An aliphatic patch set among charged and polar groups poses an awkward chemical problem: a binder has to cover the nonpolar surface without leaving its polar neighbours stripped of water and unpaired. Our target, an MRG domain-containing protein from Pentapetalae, presented such a site across its helices, with aromatic rings on a nearby loop. The binder was a nanobody, numbered here sequentially along its chain. All structures and outcomes were computed from models of the complex, and none was measured.

The target sequence: MHLGKLVLLPRSPTVDGLLSQYSDYRLQKDGMISDSLREILSGLQRYFDKALYALLLYKNEREQYQEVITGVTYPSFVYGAEHLLRLFVKLPEMLRHANIEEETVTVLRQELQDFLRFLLKNQTSFFSSTYVDAKGSSAC

The starting nanobody: QLQLVESGGGLVQAGGSMRLSCAASGTTSRLYMGWHRQAPGKQRELVAKIYGGSTTYDDSVKGRFTISRDNTKNTVYLQMNSLKVEDTAVYYCAAGSGYSDRAGYWGQGTQVTVSS

Backbone model:
Amino acid sequence: MHLGKLVLLPRSPTVDGLLSQYSDYRLQKDGMISDSLREILSGLQRYFDKALYALLLYKNEREQYQEVITGVTYPSFVYGAEHLLRLFVKLPEMLRHANIEEETVTVLRQELQDFLRFLLKNQTSFFSSTYVDAKGSSAC
Amino acid sequence: QLQLVESGGGLVQAGGSMRLSCAASGTTSRLYMGWHRQAPGKQRELVAKIYGGSTTYDDSVKGRFTISRDNTKNTVYLQMNSLKVEDTAVYYCAAGSGYSDRAGYWGQGTQVTVSS
Repeated sequence: MHLGKLVLLPRSPTVDGLLSQYSDYRLQKDGMISDSLREILSGLQRYFDKALYALLLYKNEREQYQEVITGVTYPSFVYGAEHLLRLFVKLPEMLRHANIEEETVTVLRQELQDFLRFLLKNQTSFFSSTYVDAKGSSAC
Repeated sequence: QLQLVESGGGLVQAGGSMRLSCAASGTTSRLYMGWHRQAPGKQRELVAKIYGGSTTYDDSVKGRFTISRDNTKNTVYLQMNSLKVEDTAVYYCAAGSGYSDRAGYWGQGTQVTVSS
């Protein structure tokens, strides 16, 4: 986040859009989408939607959230790669506390690392250089 | 940002037919598309969805409603036959990604009123 400024929302692509592009990439690369990968991508979307407000937003971003997220809108259809990356920073800590089998964690970690490599390889397409001033917040 | 615009709603007598259309502002070929409805005082409910060649219908509309799409026009349709008064609702077009069941894009809705 730039110095008290907000990312312009909705993002292009949204988190949903990123996951869709990755799903298409894996389909073309592997010839199919496994049920395991589909579950991982669906779970990542759901977890992002649940975690965004409480865990991923800075205080000055919460007013924007309330303006753009209504009762029928999920964060993953509004927010983009900038906020999704914050989830990846927190994932190692969260996985240690999740009481998940180590073999399952290893598979999940590998798939999430492959997705992260995809994001970074395409970062000019996924990350915004466009921001708006935070409404009613203190600038730094 | 995908925008969805419904059309085709209105007033129809019970037993009649109506076709709803939903035009999308961009490609929908990799999206699930669907119709939801909200009757007065009730929660919005799924009516029908289509993803790839697969369709799903609410039990209350099976055999009477048909969802279809034309990917060349980025348009999804809901053909509603044998309409009943209880089908009266605002009908919303919805879209979401095929890797999940979440609807993330919504139209503004079109009113369907079935009179006896």

At the start, the binder's CDR3 loop made most of the contacts. Its Tyr99 lay against target Leu19, Leu41 and their polar neighbours, its Arg102 paired with target Asp49, and its Tyr105 rested on target Phe77. Each trial edited the working design, meaning the best so far, and was compared with it.

We begin with Gly98Trp and Arg102Tyr, which together ranked worse. The Gly98 backbone had hydrogen-bonded to target Arg38, while Arg102 had supplemented its salt bridge by lying along target Arg46, Tyr74 and Phe77. The variant could not be placed reliably, so added bulk and lost charge were only possible explanations.

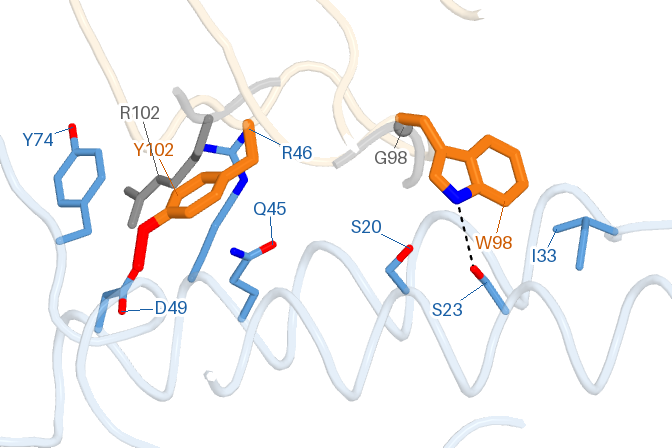
Gly98Trp and Arg102Tyr near target Ser20, Arg46, Asp49 and Tyr74, with old side chains gray, new ones orange and target residues blue. The close-ups each come from a single predicted structure, whose polar contacts are dashed; the text counts only contacts that most of the models share.

Ser97Trp with Tyr99His also ranked worse. Both original residues had hydrogen-bonded to target Asp16, and the tyrosine had covered the target's leucine patch. No dependable pose emerged. Tryptophan may have been too large, or histidine too small and polar.

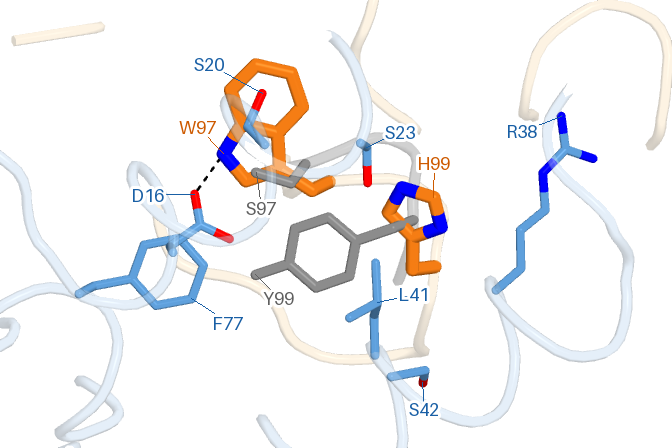
Ser97Trp and Tyr99His near target Asp16, Ser20, Leu41 and Phe77.

The third trial combined Tyr99Arg with Gly104Arg, and the ranking was worse again. Charged chains replaced a packed ring and a glycine that had only grazed target Phe77. The modelled complex was uncertain, although burying a charge beside leucines would plausibly be costly.

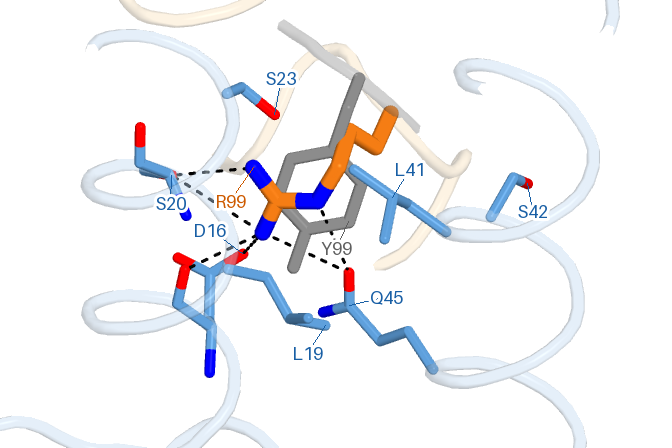
Tyr99Arg among target Asp16, Leu19, Leu41 and Gln45.

Next came Arg30Asn and Ala103Val, which ranked better and entered the working design. Arg30 had formed a salt bridge with target Asp24, whereas Asn30 found no consistent partner. Val103, like the alanine, merely brushed target Tyr74 and Phe77. Binder Ser100 gained packing against target Ser42, but the contacts did not clearly explain the improvement.

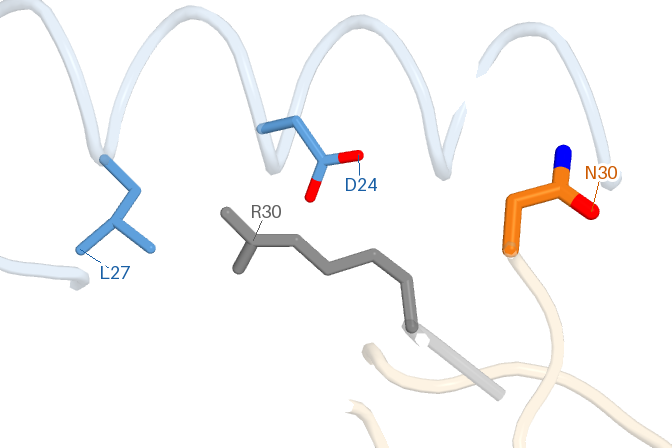
Arg30Asn beside target Asp24 and Leu27.

Tyr99Met with Tyr105Phe ranked worse than this new working design. Methionine touched target Ser23 and Leu41 but gave up the ring's broader packing and the hydrogen bonds to target Asp16 and Gln45. Binder Arg102 also lost contact with that glutamine. Since Phe105 still rested on target Phe77, position 99 seemed the likelier cause.

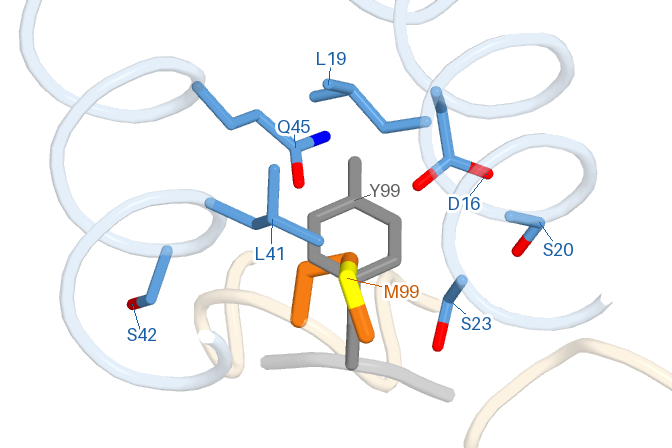
Tyr99Met among target Leu19, Ser23, Leu41 and Gln45.

On its own, Ser97Asn ranked far worse. In the working design, the serine hydrogen-bonded to target Asp16 and Gln45; with asparagine, the binder had no trustworthy placement. Both side chains can form hydrogen bonds, so the serine's short reach and geometry probably mattered beyond its polarity.

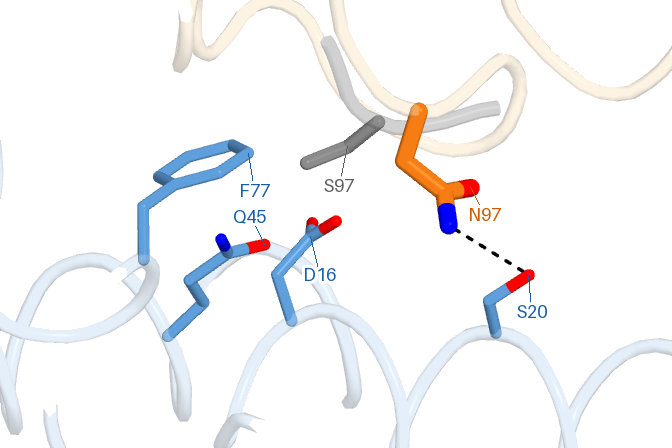
Ser97Asn near target Asp16, Ser20 and Gln45.

The seventh trial paired Tyr99Phe with Tyr105Phe and ranked better, so both edits were kept. Phe99 gave up the hydroxyl's hydrogen bonds but retained packing against target Leu19, Ser20, Leu41, Ser42 and Gln45, while Phe105 stayed against target Phe77. This variant differed from the methionine one only at position 99, suggesting that a flat ring suited the patch better than a flexible chain. Which of the two edits gave the gain over tyrosine remained open.

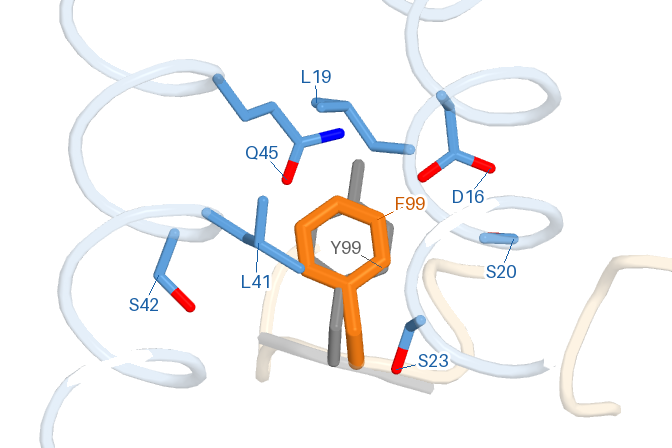
Tyr99Phe among target Asp16, Leu19, Ser20 and Leu41.

With Ser97Thr and Gly104Tyr, the design ranked far worse. Thr97 lost the serine's hydrogen bonds, while Tyr104 reached target Gln45, Tyr74 and Phe77. The binder shifted, and its Phe99, Ser100 and Arg102 all lost contacts with target Gln45. The new interactions, including one between binder Gln1 and target Thr73, apparently did not make up for the disturbance.

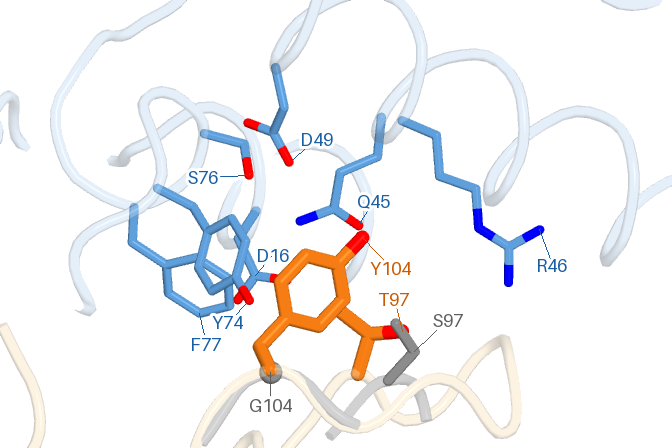
Ser97Thr and Gly104Tyr near target Asp16, Gln45, Tyr74 and Phe77, with the old binder laid onto the new pose.

Gly98Thr, made alone, ranked better and was carried forward. Where glycine had scarcely met target Ser20, threonine formed a hydrogen bond to it. Binder Asn30 also gained a hydrogen bond to target Gln21, and binder Tyr51 and Arg102 gained packing against target Asp24 and Asp49, respectively. A small, branched, polar side chain may have both supplied a partner and steadied the loop.

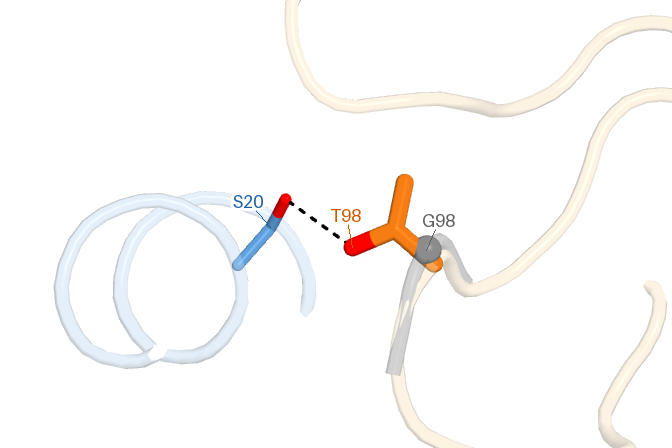
Gly98Thr beside target Ser20.

Gly104Thr and Phe105Met together gave a far worse ranking. By now the Gly104 backbone was hydrogen-bonded to target Thr73, and Phe105 lay against target Phe77. The variant yielded no reliable structure. Threonine might have resisted a backbone shape open to glycine, or methionine might have been a poor substitute for the ring.

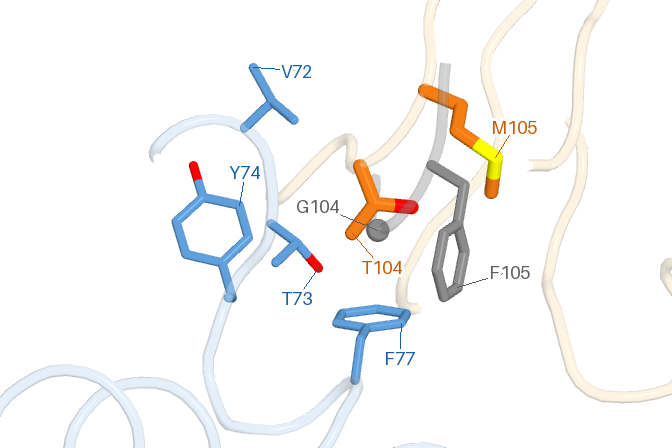
Gly104Thr and Phe105Met near target Val72, Thr73, Tyr74 and Phe77.

Phe99Glu with Val103Ile likewise ranked far worse, and left the binding geometry unresolved. Val103 had bonded to target Thr73 through its backbone, which isoleucine could in principle also do. Suspicion therefore fell on glutamate, which would bring a negative charge to the leucine patch beside target Asp16.

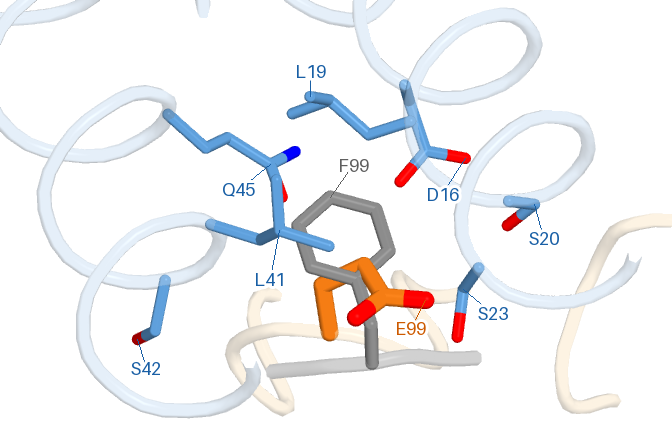
Phe99Glu among target Asp16, Leu19 and Leu41.

The single edit Phe99Asn ranked far worse too. Asparagine hydrogen-bonded to target Ser23 and the backbone of target Asp16, but of the ring's packing partners it kept only target Leu19. Binder Asn30 and Tyr51 also lost their hydrogen bonds to the target. New polar contacts seemed unable to replace broad nonpolar coverage.

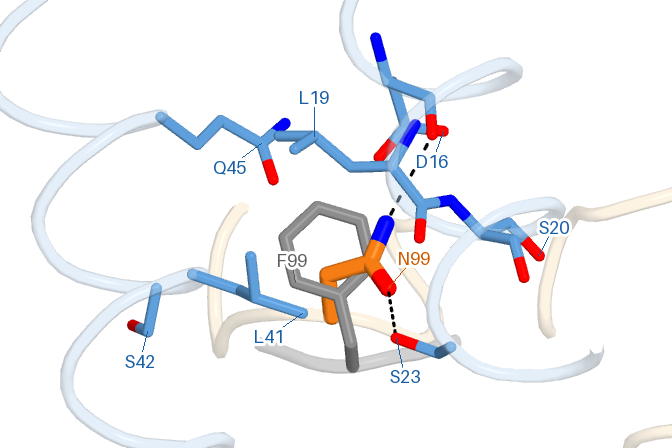
Phe99Asn among target Asp16, Leu19, Ser23 and Leu41.

Then came Asp101Glu, which ranked worse. Aspartate had formed a salt bridge with target Arg46, whereas glutamate made no lasting contact. The charge was unchanged, so the extra methylene probably carried the carboxylate out of position.

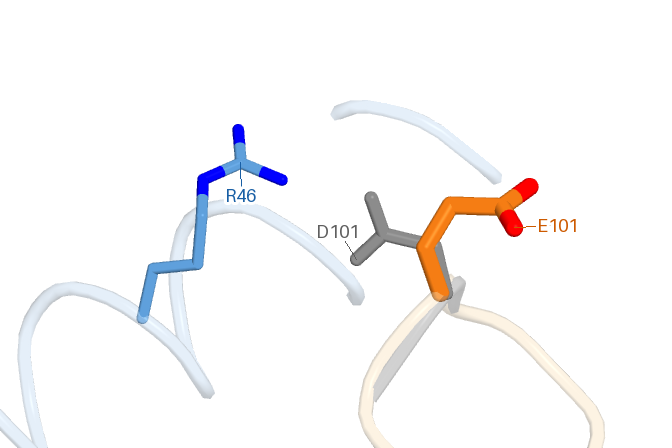
Asp101Glu beside target Arg46.

When Ser100Asp was combined with Arg102Ile, the design ranked far worse. Ser100 had hydrogen-bonded to target Gln45. Arg102, despite the like charge of nearby target Arg46, had packed widely and paired with target Asp49. No credible pose remained to inspect, but adding an acid while removing that aspartate's partner could have spoiled the charge match.

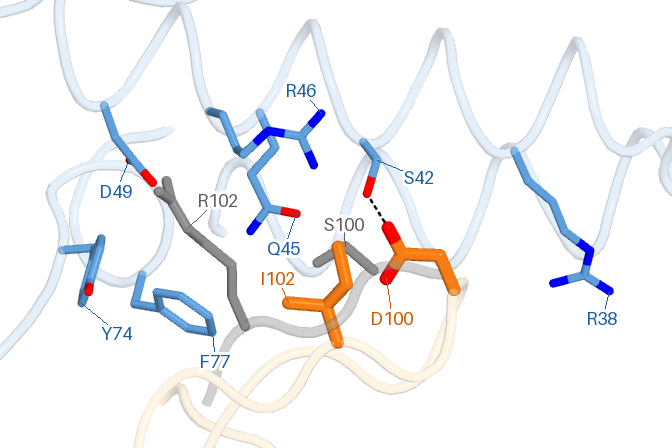
Ser100Asp and Arg102Ile near target Gln45, Arg46, Asp49 and Tyr74.

Asn30Thr with Gly96Val produced another far worse ranking. The hydrogen bonds from Asn30 to target Ser20 and Gln21 disappeared, and neither new residue engaged the target consistently. Binder Tyr51 lost its hold on target Asp24, and binder Thr98 its bond to target Ser20. Either branched side chain could have displaced its neighbours.

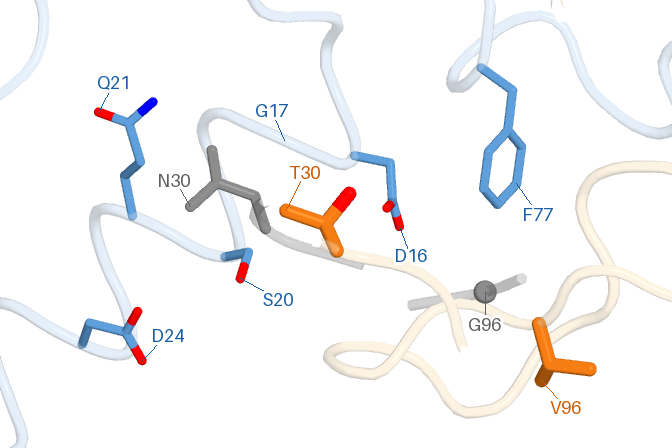
Asn30Thr and Gly96Val near target Asp16, Ser20, Gln21 and Asp24.

Gly96Tyr by itself ranked far worse. Glycine had only skimmed target Asp16 and Phe77, yet with tyrosine there the complex could not be modelled with confidence. The loop probably needed the room or flexibility that glycine allowed, which would also fit the valine result.

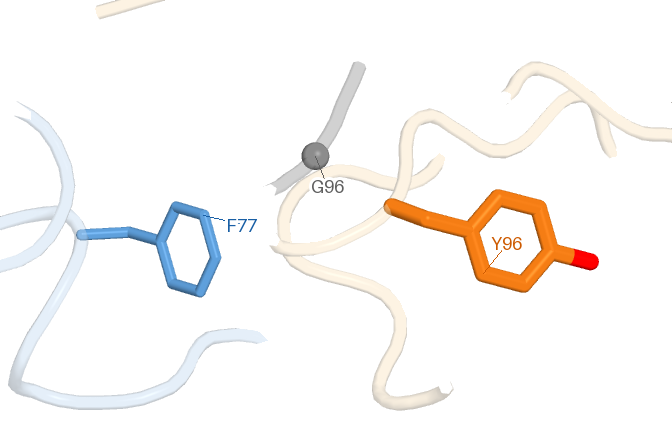
Gly96Tyr beside target Phe77.

The best design overall was thus the one from the ninth trial, carrying Arg30Asn, Gly98Thr, Tyr99Phe, Ala103Val and Tyr105Phe. It ranked far better than the start, and its interface was predicted with confidence.

Its sequence: QLQLVESGGGLVQAGGSMRLSCAASGTTSNLYMGWHRQAPGKQRELVAKIYGGSTTYDDSVKGRFTISRDNTKNTVYLQMNSLKVEDTAVYYCAAGSTFSDRVGFWGQGTQVTVSS

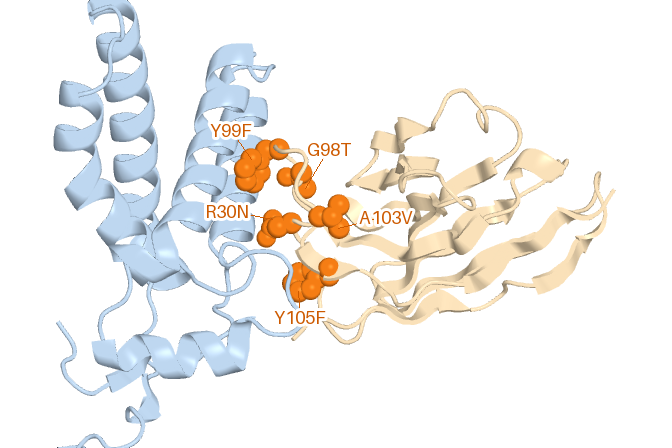
The whole final complex, with the target pale blue, the binder pale orange and side chains that differ from the start as orange spheres.

What did this target want? The predictions favored a nonpolar aromatic ring at binder position 99, covering target Leu19 and Leu41, flanked by small hydroxyl side chains: binder Ser97, Thr98 and Ser100 for target Asp16, Ser20 and Gln45, respectively. They favored a short acid at binder position 101 for target Arg46. In the best model, binder Arg102 paired with target Asp49, the backbone of binder Val103 and Gly104 held target Thr73, and binder Phe105 met target Phe77, although these positions were only ever edited in pairs. Outside CDR3, binder Asn30 and Tyr51 added hydrogen bonds to target Gln21 and Asp24.

The predictions disfavored charged, small polar or flexible replacements for the binder's ring at 99, enlargement of its Ser97 or Asp101, and variants that put side chains on its Gly96 or Gly104. For predicted binding, a loop that fitted as a whole appeared to matter more than any extra hydrogen bond gained at the expense of that fit.